The target was the HicB-like antitoxin of toxin-antitoxin system domain-containing protein from Campylobacterota.

Target sequence: MEYIAFIHKEANSYVAVVPDLDYTSSFGNTFTEAVHNIVEACELYAEDEEILPIARSLEVLTKDEDLETNATPQLINIKIEKNVRINVMLPAGLLREVNTKAEETYHGNRSAYIQDLMQRDIAMQI

Starting binder sequence: QTIYEEFIKNGDQKTPQEVVARLGLIYAKPYGVSKELREKAIRAQMALRDVLKERGVDSLTKEEKVELFEKFLAEQ

All structures and outcomes described here were predicted by computation, and none was tested experimentally.

The first design carried I8K, in the binder's first helix, where isoleucine had rested against the target's His107. Predicted affinity rose sharply, and this became the parent sequence, the one on which further mutations were made. Lys8 only grazed His107, so no new contact explained the gain. Possibly this position suited a polar side chain better than a hydrophobic one.

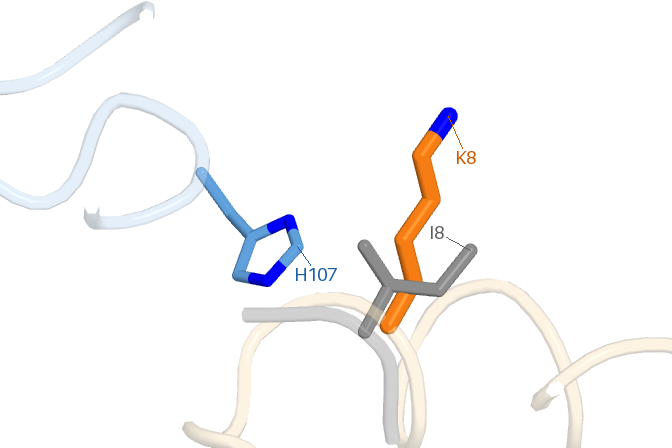
I8K beside the target's His107, with the old side chain in gray, the new one in orange and the target residue in blue. Dashes in these pictures mark polar contacts in a single prediction; the text follows the consensus of the predictions, so the two can differ.

Next came N10Y, at a binder loop asparagine that had no lasting contact with the target. This was a better predicted binder, and the mutation was kept. Tyr10 lay against the target's Asp48 and formed a hydrogen bond with it, suggesting that the longer side chain reached a partner that asparagine could not.

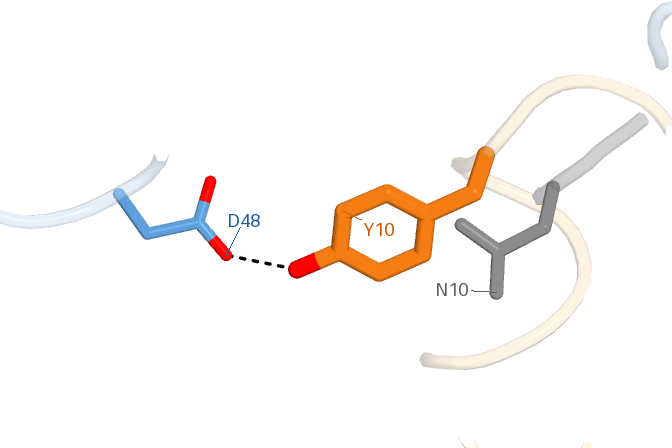
N10Y with the target's Asp48.

Y10R then exchanged that tyrosine, with its hydrogen bond to the target's Asp48, for arginine. The mutation was predicted to be tolerated, without a gain, so the parent sequence retained Tyr10. Arg10 formed a salt bridge with the same aspartate. Apparently either a long neutral donor or a long positive side chain could serve this carboxylate.

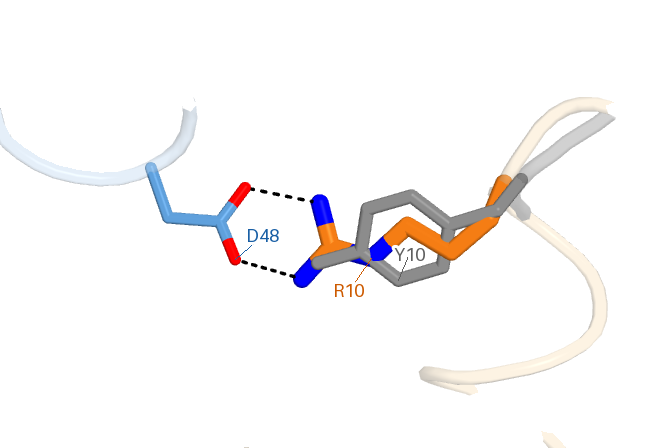
Y10R with the target's Asp48.

In the binder's second helix, R22V replaced an arginine that leaned on the target's Leu44 and made salt bridges to its Glu47 and Asp48. Predicted affinity fell steeply, and the mutation was dropped. The complex could not be modelled with confidence, leaving no new contacts to interpret. A short, uncharged valine presumably had no way to engage the acidic pair.

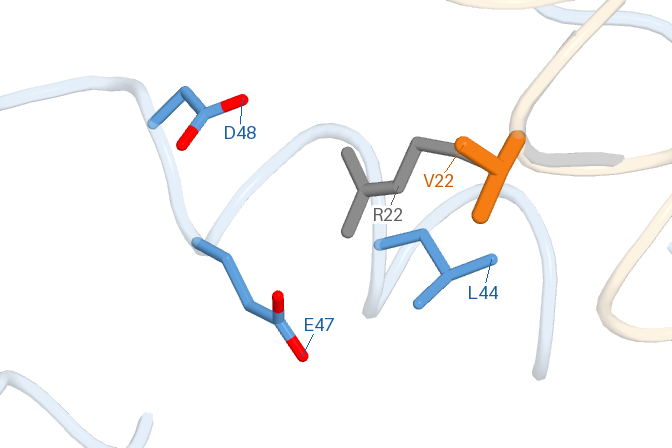
R22V, overlaid on the parent's pose, with the target's Leu44, Glu47 and Asp48.

R22K put lysine in place of the same arginine, facing the same leucine and acidic pair. It was a poorer predicted binder, and Arg22 stayed. Lys22 held the salt bridge to the target's Asp48 but lost Glu47 and Leu44. Positive charge alone seemed insufficient, probably because arginine's broad guanidinium group could span both carboxylates.

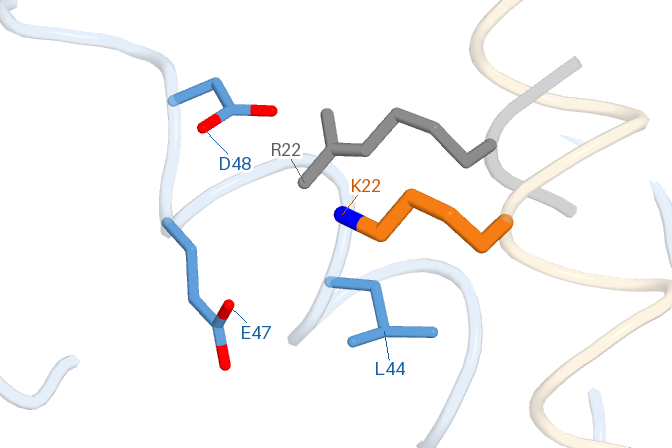
R22K facing the target's Leu44, Glu47 and Asp48.

Earlier in that helix, Q17N shortened a glutamine that hydrogen-bonded to the target's Ser26 and touched its Asn37. Predicted affinity was about the same, and the parent sequence stood. Asn17 formed a hydrogen bond with Asn37 instead, so one polar interaction may have made up for the other.

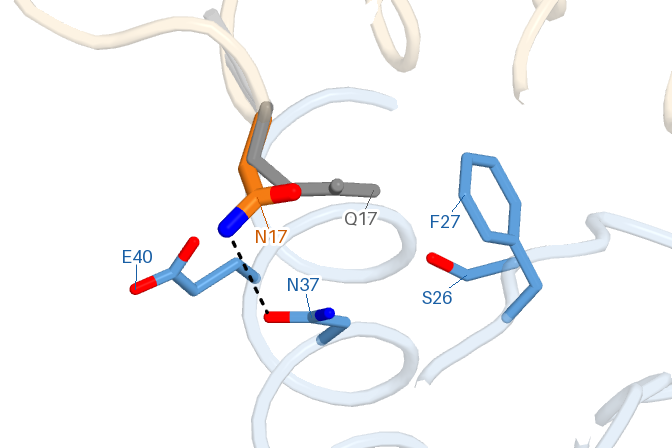
Q17N among the target's Ser26, Phe27, Asn37 and Glu40.

With R22L, leucine took the place of the binder arginine that contacted the target's Leu44, Glu47 and Asp48. This was predicted to be severely damaging and was set aside. No reliable bound arrangement emerged. Leucine generally suits helices better than valine does, so their shared result pointed to the missing salt bridges more than to helix stability.

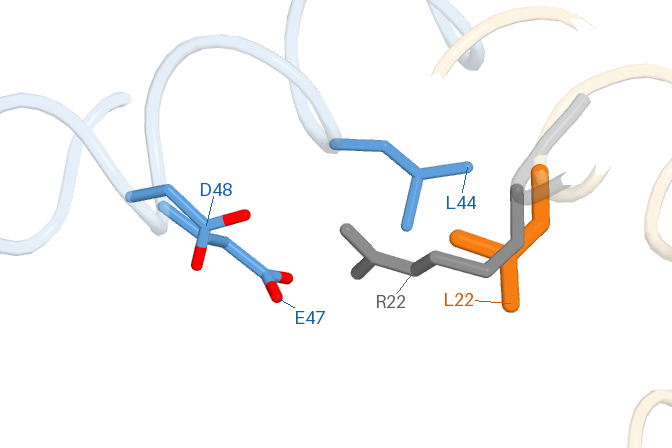
R22L near the target's Leu44, Glu47 and Asp48.

In the binder's third helix, R43Y changed an arginine that only brushed the target's Glu10. The design was neither a better nor a poorer predicted binder, and Arg43 remained. Tyr43 hydrogen-bonded to Glu10, but that bond was perhaps worth no more than the loose attraction between opposite charges that it replaced.

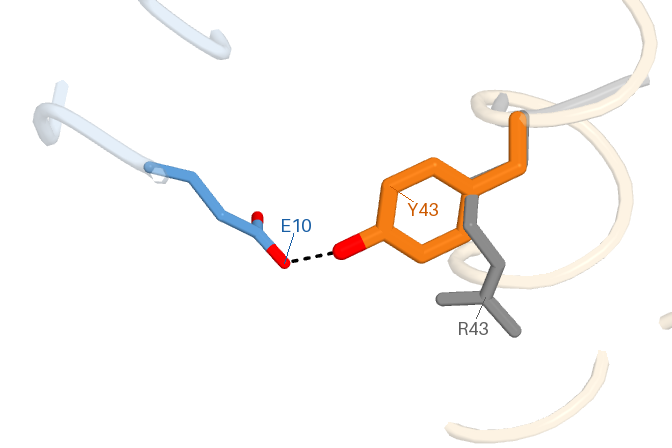
R43Y with the target's Glu10.

R38Y, in the same helix, substituted tyrosine for an arginine lying against the target's Tyr23. Predicted affinity fell by a wide margin, and the parent sequence kept its arginine. Yet Tyr38 touched the target's Val17 and Tyr23 and hydrogen-bonded to the backbone of its Asp66. These contacts did not explain the loss, although removing a positive charge near the target's acidic Asp66 and Glu68 may have mattered.

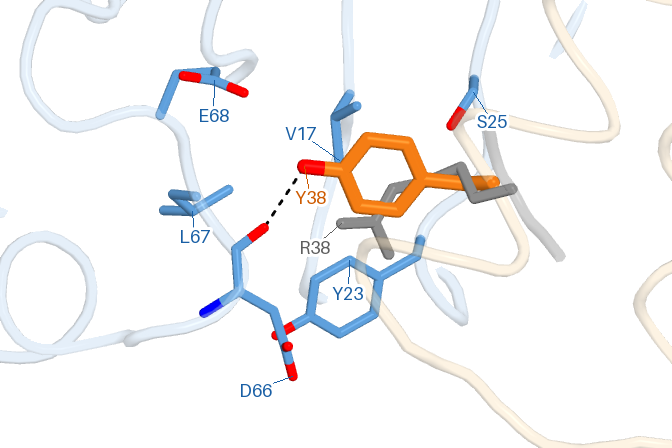
R38Y among the target's Val17, Tyr23, Ser25, Asp66, Leu67 and Glu68.

Another design, R38Q, placed a flexible, neutral glutamine where that arginine had met the target's Tyr23. It was a much poorer predicted binder and was discarded. Gln38 contacted the target's Val17 and hydrogen-bonded to its Ser25, while the binder's Lys35 lost its contact with the target's Asp66. A polar amide seemingly could not substitute for arginine's length and charge.

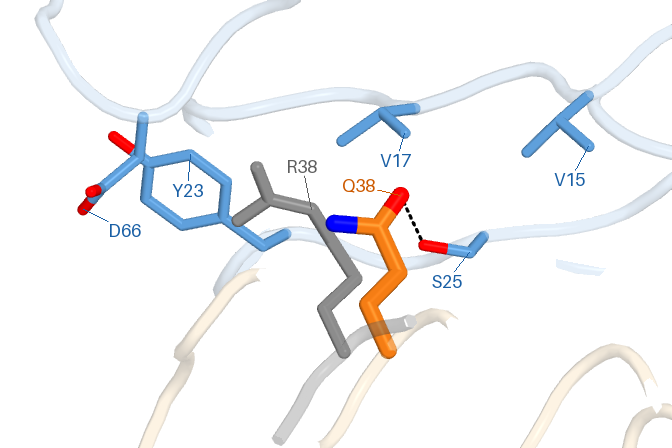
R38Q with the target's Val15, Val17, Tyr23, Ser25 and Asp66.

R38P introduced proline at the same site opposite the target's Tyr23. The mutation was predicted to be highly damaging and was not retained. Pro38 scarcely reached the target's Tyr23 and Ser25, and the salt bridge from the binder's Lys35 to the target's Glu68 disappeared. Besides removing the charge, proline may have disturbed the helix, since it lacks a backbone amide hydrogen.

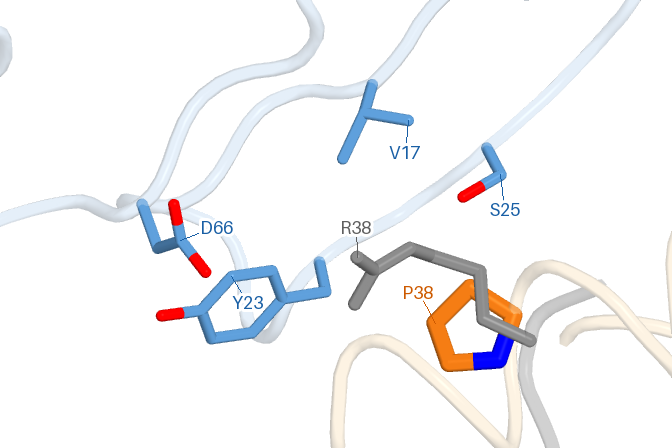
R38P with the target's Val17, Tyr23, Ser25 and Asp66.

In the loop after the binder's first helix, G11F added an aromatic ring at a glycine with no consistent target contact. Predicted affinity fell greatly, so Gly11 stayed. The binder could not be placed confidently on the target, and contacts offered no explanation. The loop may have needed glycine's backbone freedom, or lacked room for a ring.

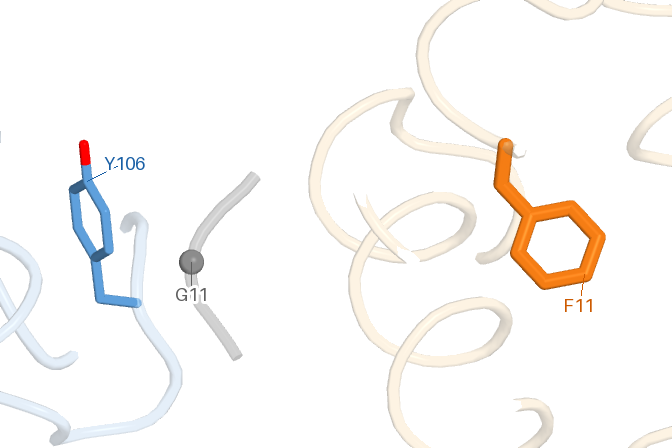
G11F, overlaid on the parent's pose, with the target's Tyr106.

P30L replaced a proline in the binder's second helix that likewise had no stable target contact. It was predicted to be advantageous and joined I8K and N10Y in the parent sequence. Leu30 made no regular contact either, although the binder's Leu25 now also touched the target's Thr24. That contact had appeared in unimproved designs too, so the likelier benefit was a more regular helix.

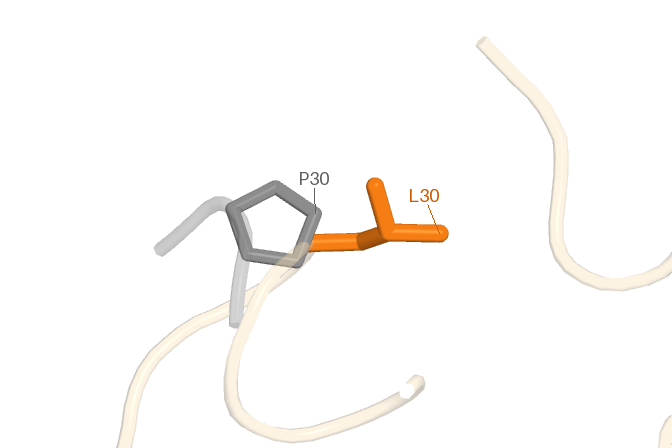
P30L, with the earlier binder overlaid on the new pose and no target residue close enough to draw.

In the binder's first helix, E5D shortened a glutamate that just skimmed the target's His107. Predicted affinity held level, and the mutation was not carried forward. Asp5 had no persistent target contact, which suggested that the position contributed little. The contact between the binder's Leu25 and the target's Thr24 also vanished, at no evident cost.

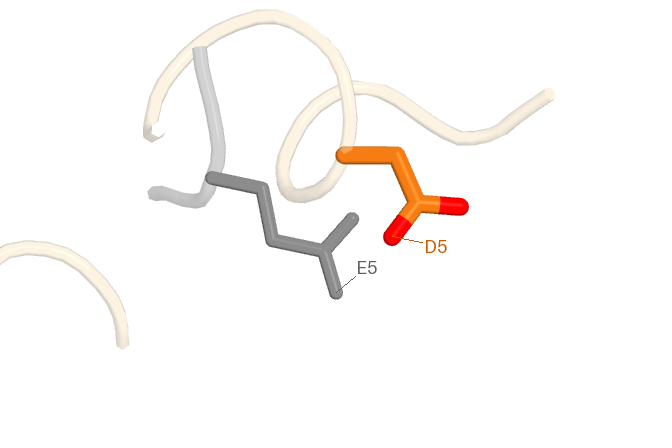
E5D, with no target residue near enough to be shown.

M46L changed a methionine in the binder's third helix that nestled against the target's Ser13 and Phe27. The result was a far poorer predicted binder, and Met46 was retained. Leu46 still met Phe27 but no longer reached Ser13. Both side chains are hydrophobic, but the longer, unbranched methionine probably fitted across these strand residues in a way leucine could not.

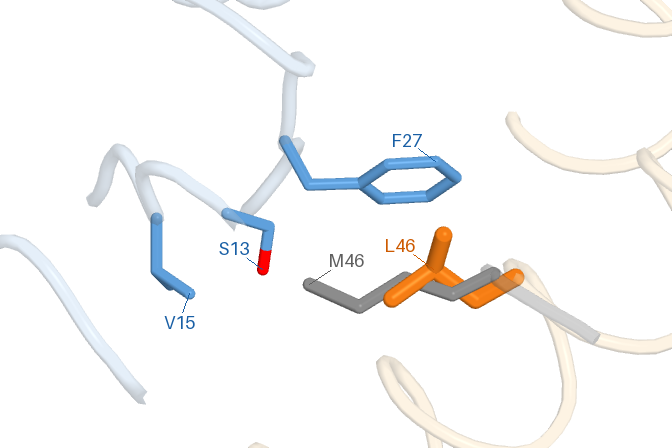
M46L against the target's Ser13, Val15 and Phe27.

K8S returned to the binder's first helix, where lysine now made only glancing contact with the target's Thr105. Serine was predicted to be tolerated, and the parent sequence kept Lys8. Ser8 lightly brushed the target's Thr105, Tyr106 and His107. This suggested that the large gain from I8K owed more to removing isoleucine than to adding a charge.

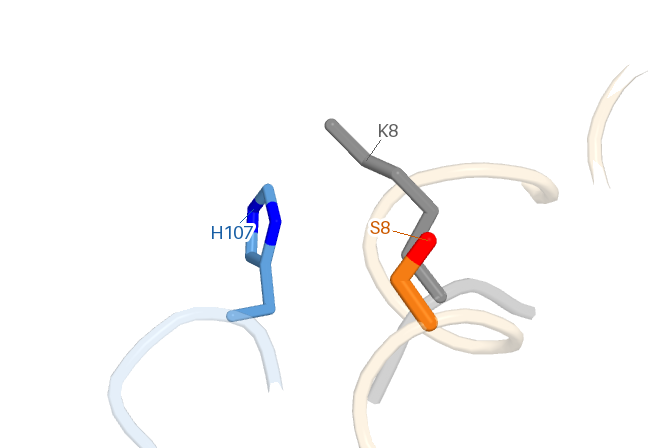
K8S beside the target's His107.

R38V put valine at the third-helix arginine that, in this parent sequence, touched the target's Tyr23 and hydrogen-bonded to the backbone of its Asp66. Predicted affinity fell heavily, and Arg38 stayed. Val38 hardly reached the target's Ser25, and the binder's Met46 lost contact with the target's Ser13. Aromatic, polar, cyclic and branched replacements had all fared badly, consistent with a need for a long, positive side chain.

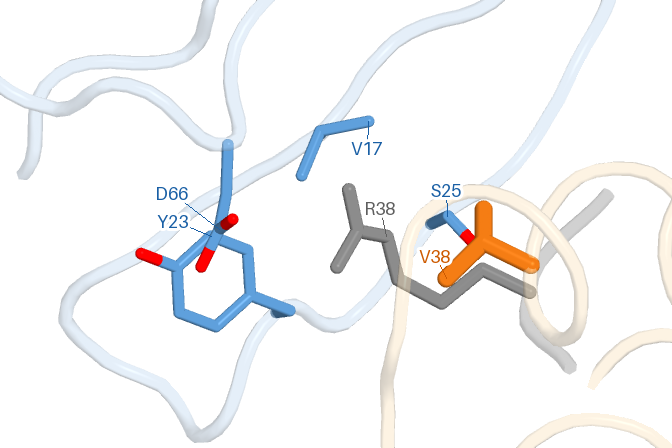
R38V with the target's Val17, Tyr23, Ser25 and Asp66.

In the loop between the binder's second and third helices, V33K replaced a valine resting on the target's Tyr23. Predicted affinity was essentially unchanged, so Val33 remained. Lys33 preserved that contact and added a salt bridge to the target's Asp22. The new attraction may have been offset by the cost of ordering a flexible lysine and stripping water from the charges.

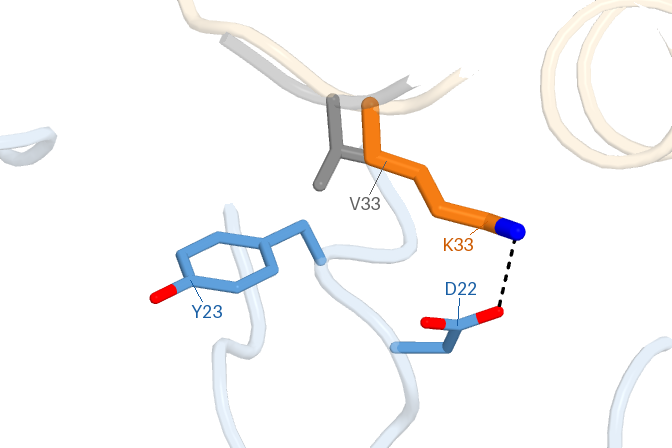
V33K with the target's Asp22 and Tyr23.

L25F enlarged a leucine in the binder's second helix that sat against the target's Thr24, Leu44 and Tyr45. It was predicted to be strongly damaging and was left out. Phe25 kept those neighbors and also touched the target's Ala41, so lost contacts were not the explanation. The rigid ring may have been too bulky for a site that leucine already filled.

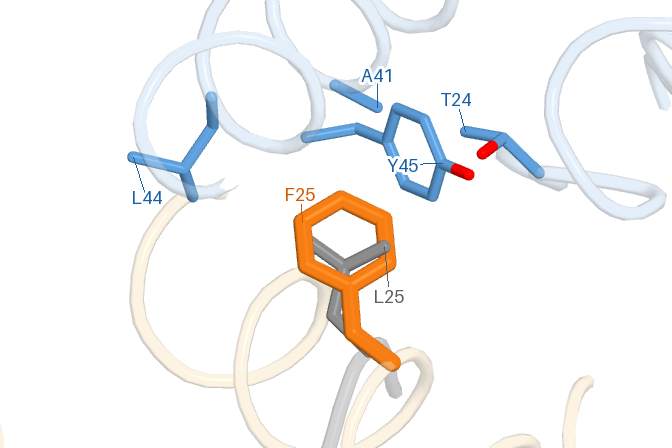
L25F among the target's Thr24, Ala41, Leu44 and Tyr45.

The best design overall combined I8K, N10Y and P30L. It was a far better predicted binder than the starting sequence, and its interface was modelled with confidence.

Final binder sequence: QTIYEEFKKYGDQKTPQEVVARLGLIYAKLYGVSKELREKAIRAQMALRDVLKERGVDSLTKEEKVELFEKFLAEQ

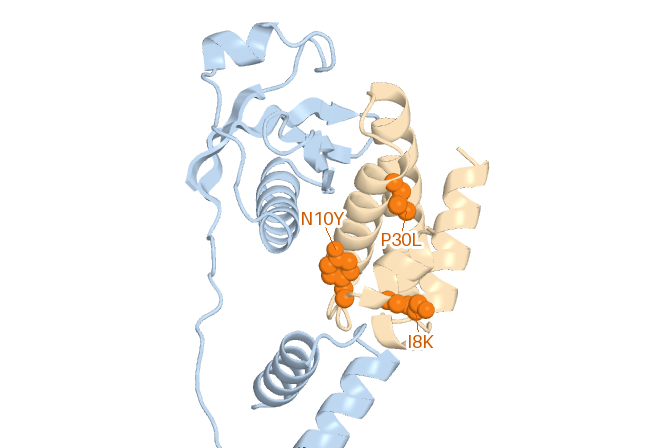
The final complex, with the target in pale blue, the binder in pale orange and the side chains introduced by I8K, N10Y and P30L as orange spheres.

Taken together, the predictions favored a binder with closely fitted hydrophobic side chains and arginines facing the target's acidic regions. On the binder, Arg22 paired with the target's Glu47 and Asp48, while Arg38 reached the target's Tyr23 and Asp66 backbone. The binder's Leu25 suited the target patch around Leu44 and Tyr45, and its Met46 spanned the target's Ser13 and Phe27. The binder's Val20, Ile42, Gln45 and Arg49 also surrounded that phenylalanine, though they were never varied.

Elsewhere on the binder, the predictions favored a polar residue such as lysine or serine at position 8, tyrosine or arginine at position 10 to reach the target's Asp48, and leucine over proline at position 30. Binder positions 5, 17, 33 and 43 each accepted the one alternative tried, and new hydrogen bonds or salt bridges there brought no clear gain. The changes to avoid, on these predictions, were replacing Arg22, even with lysine, replacing Arg38, putting a bulky ring at Gly11 or Leu25, and trading Met46 for the shorter, branched leucine.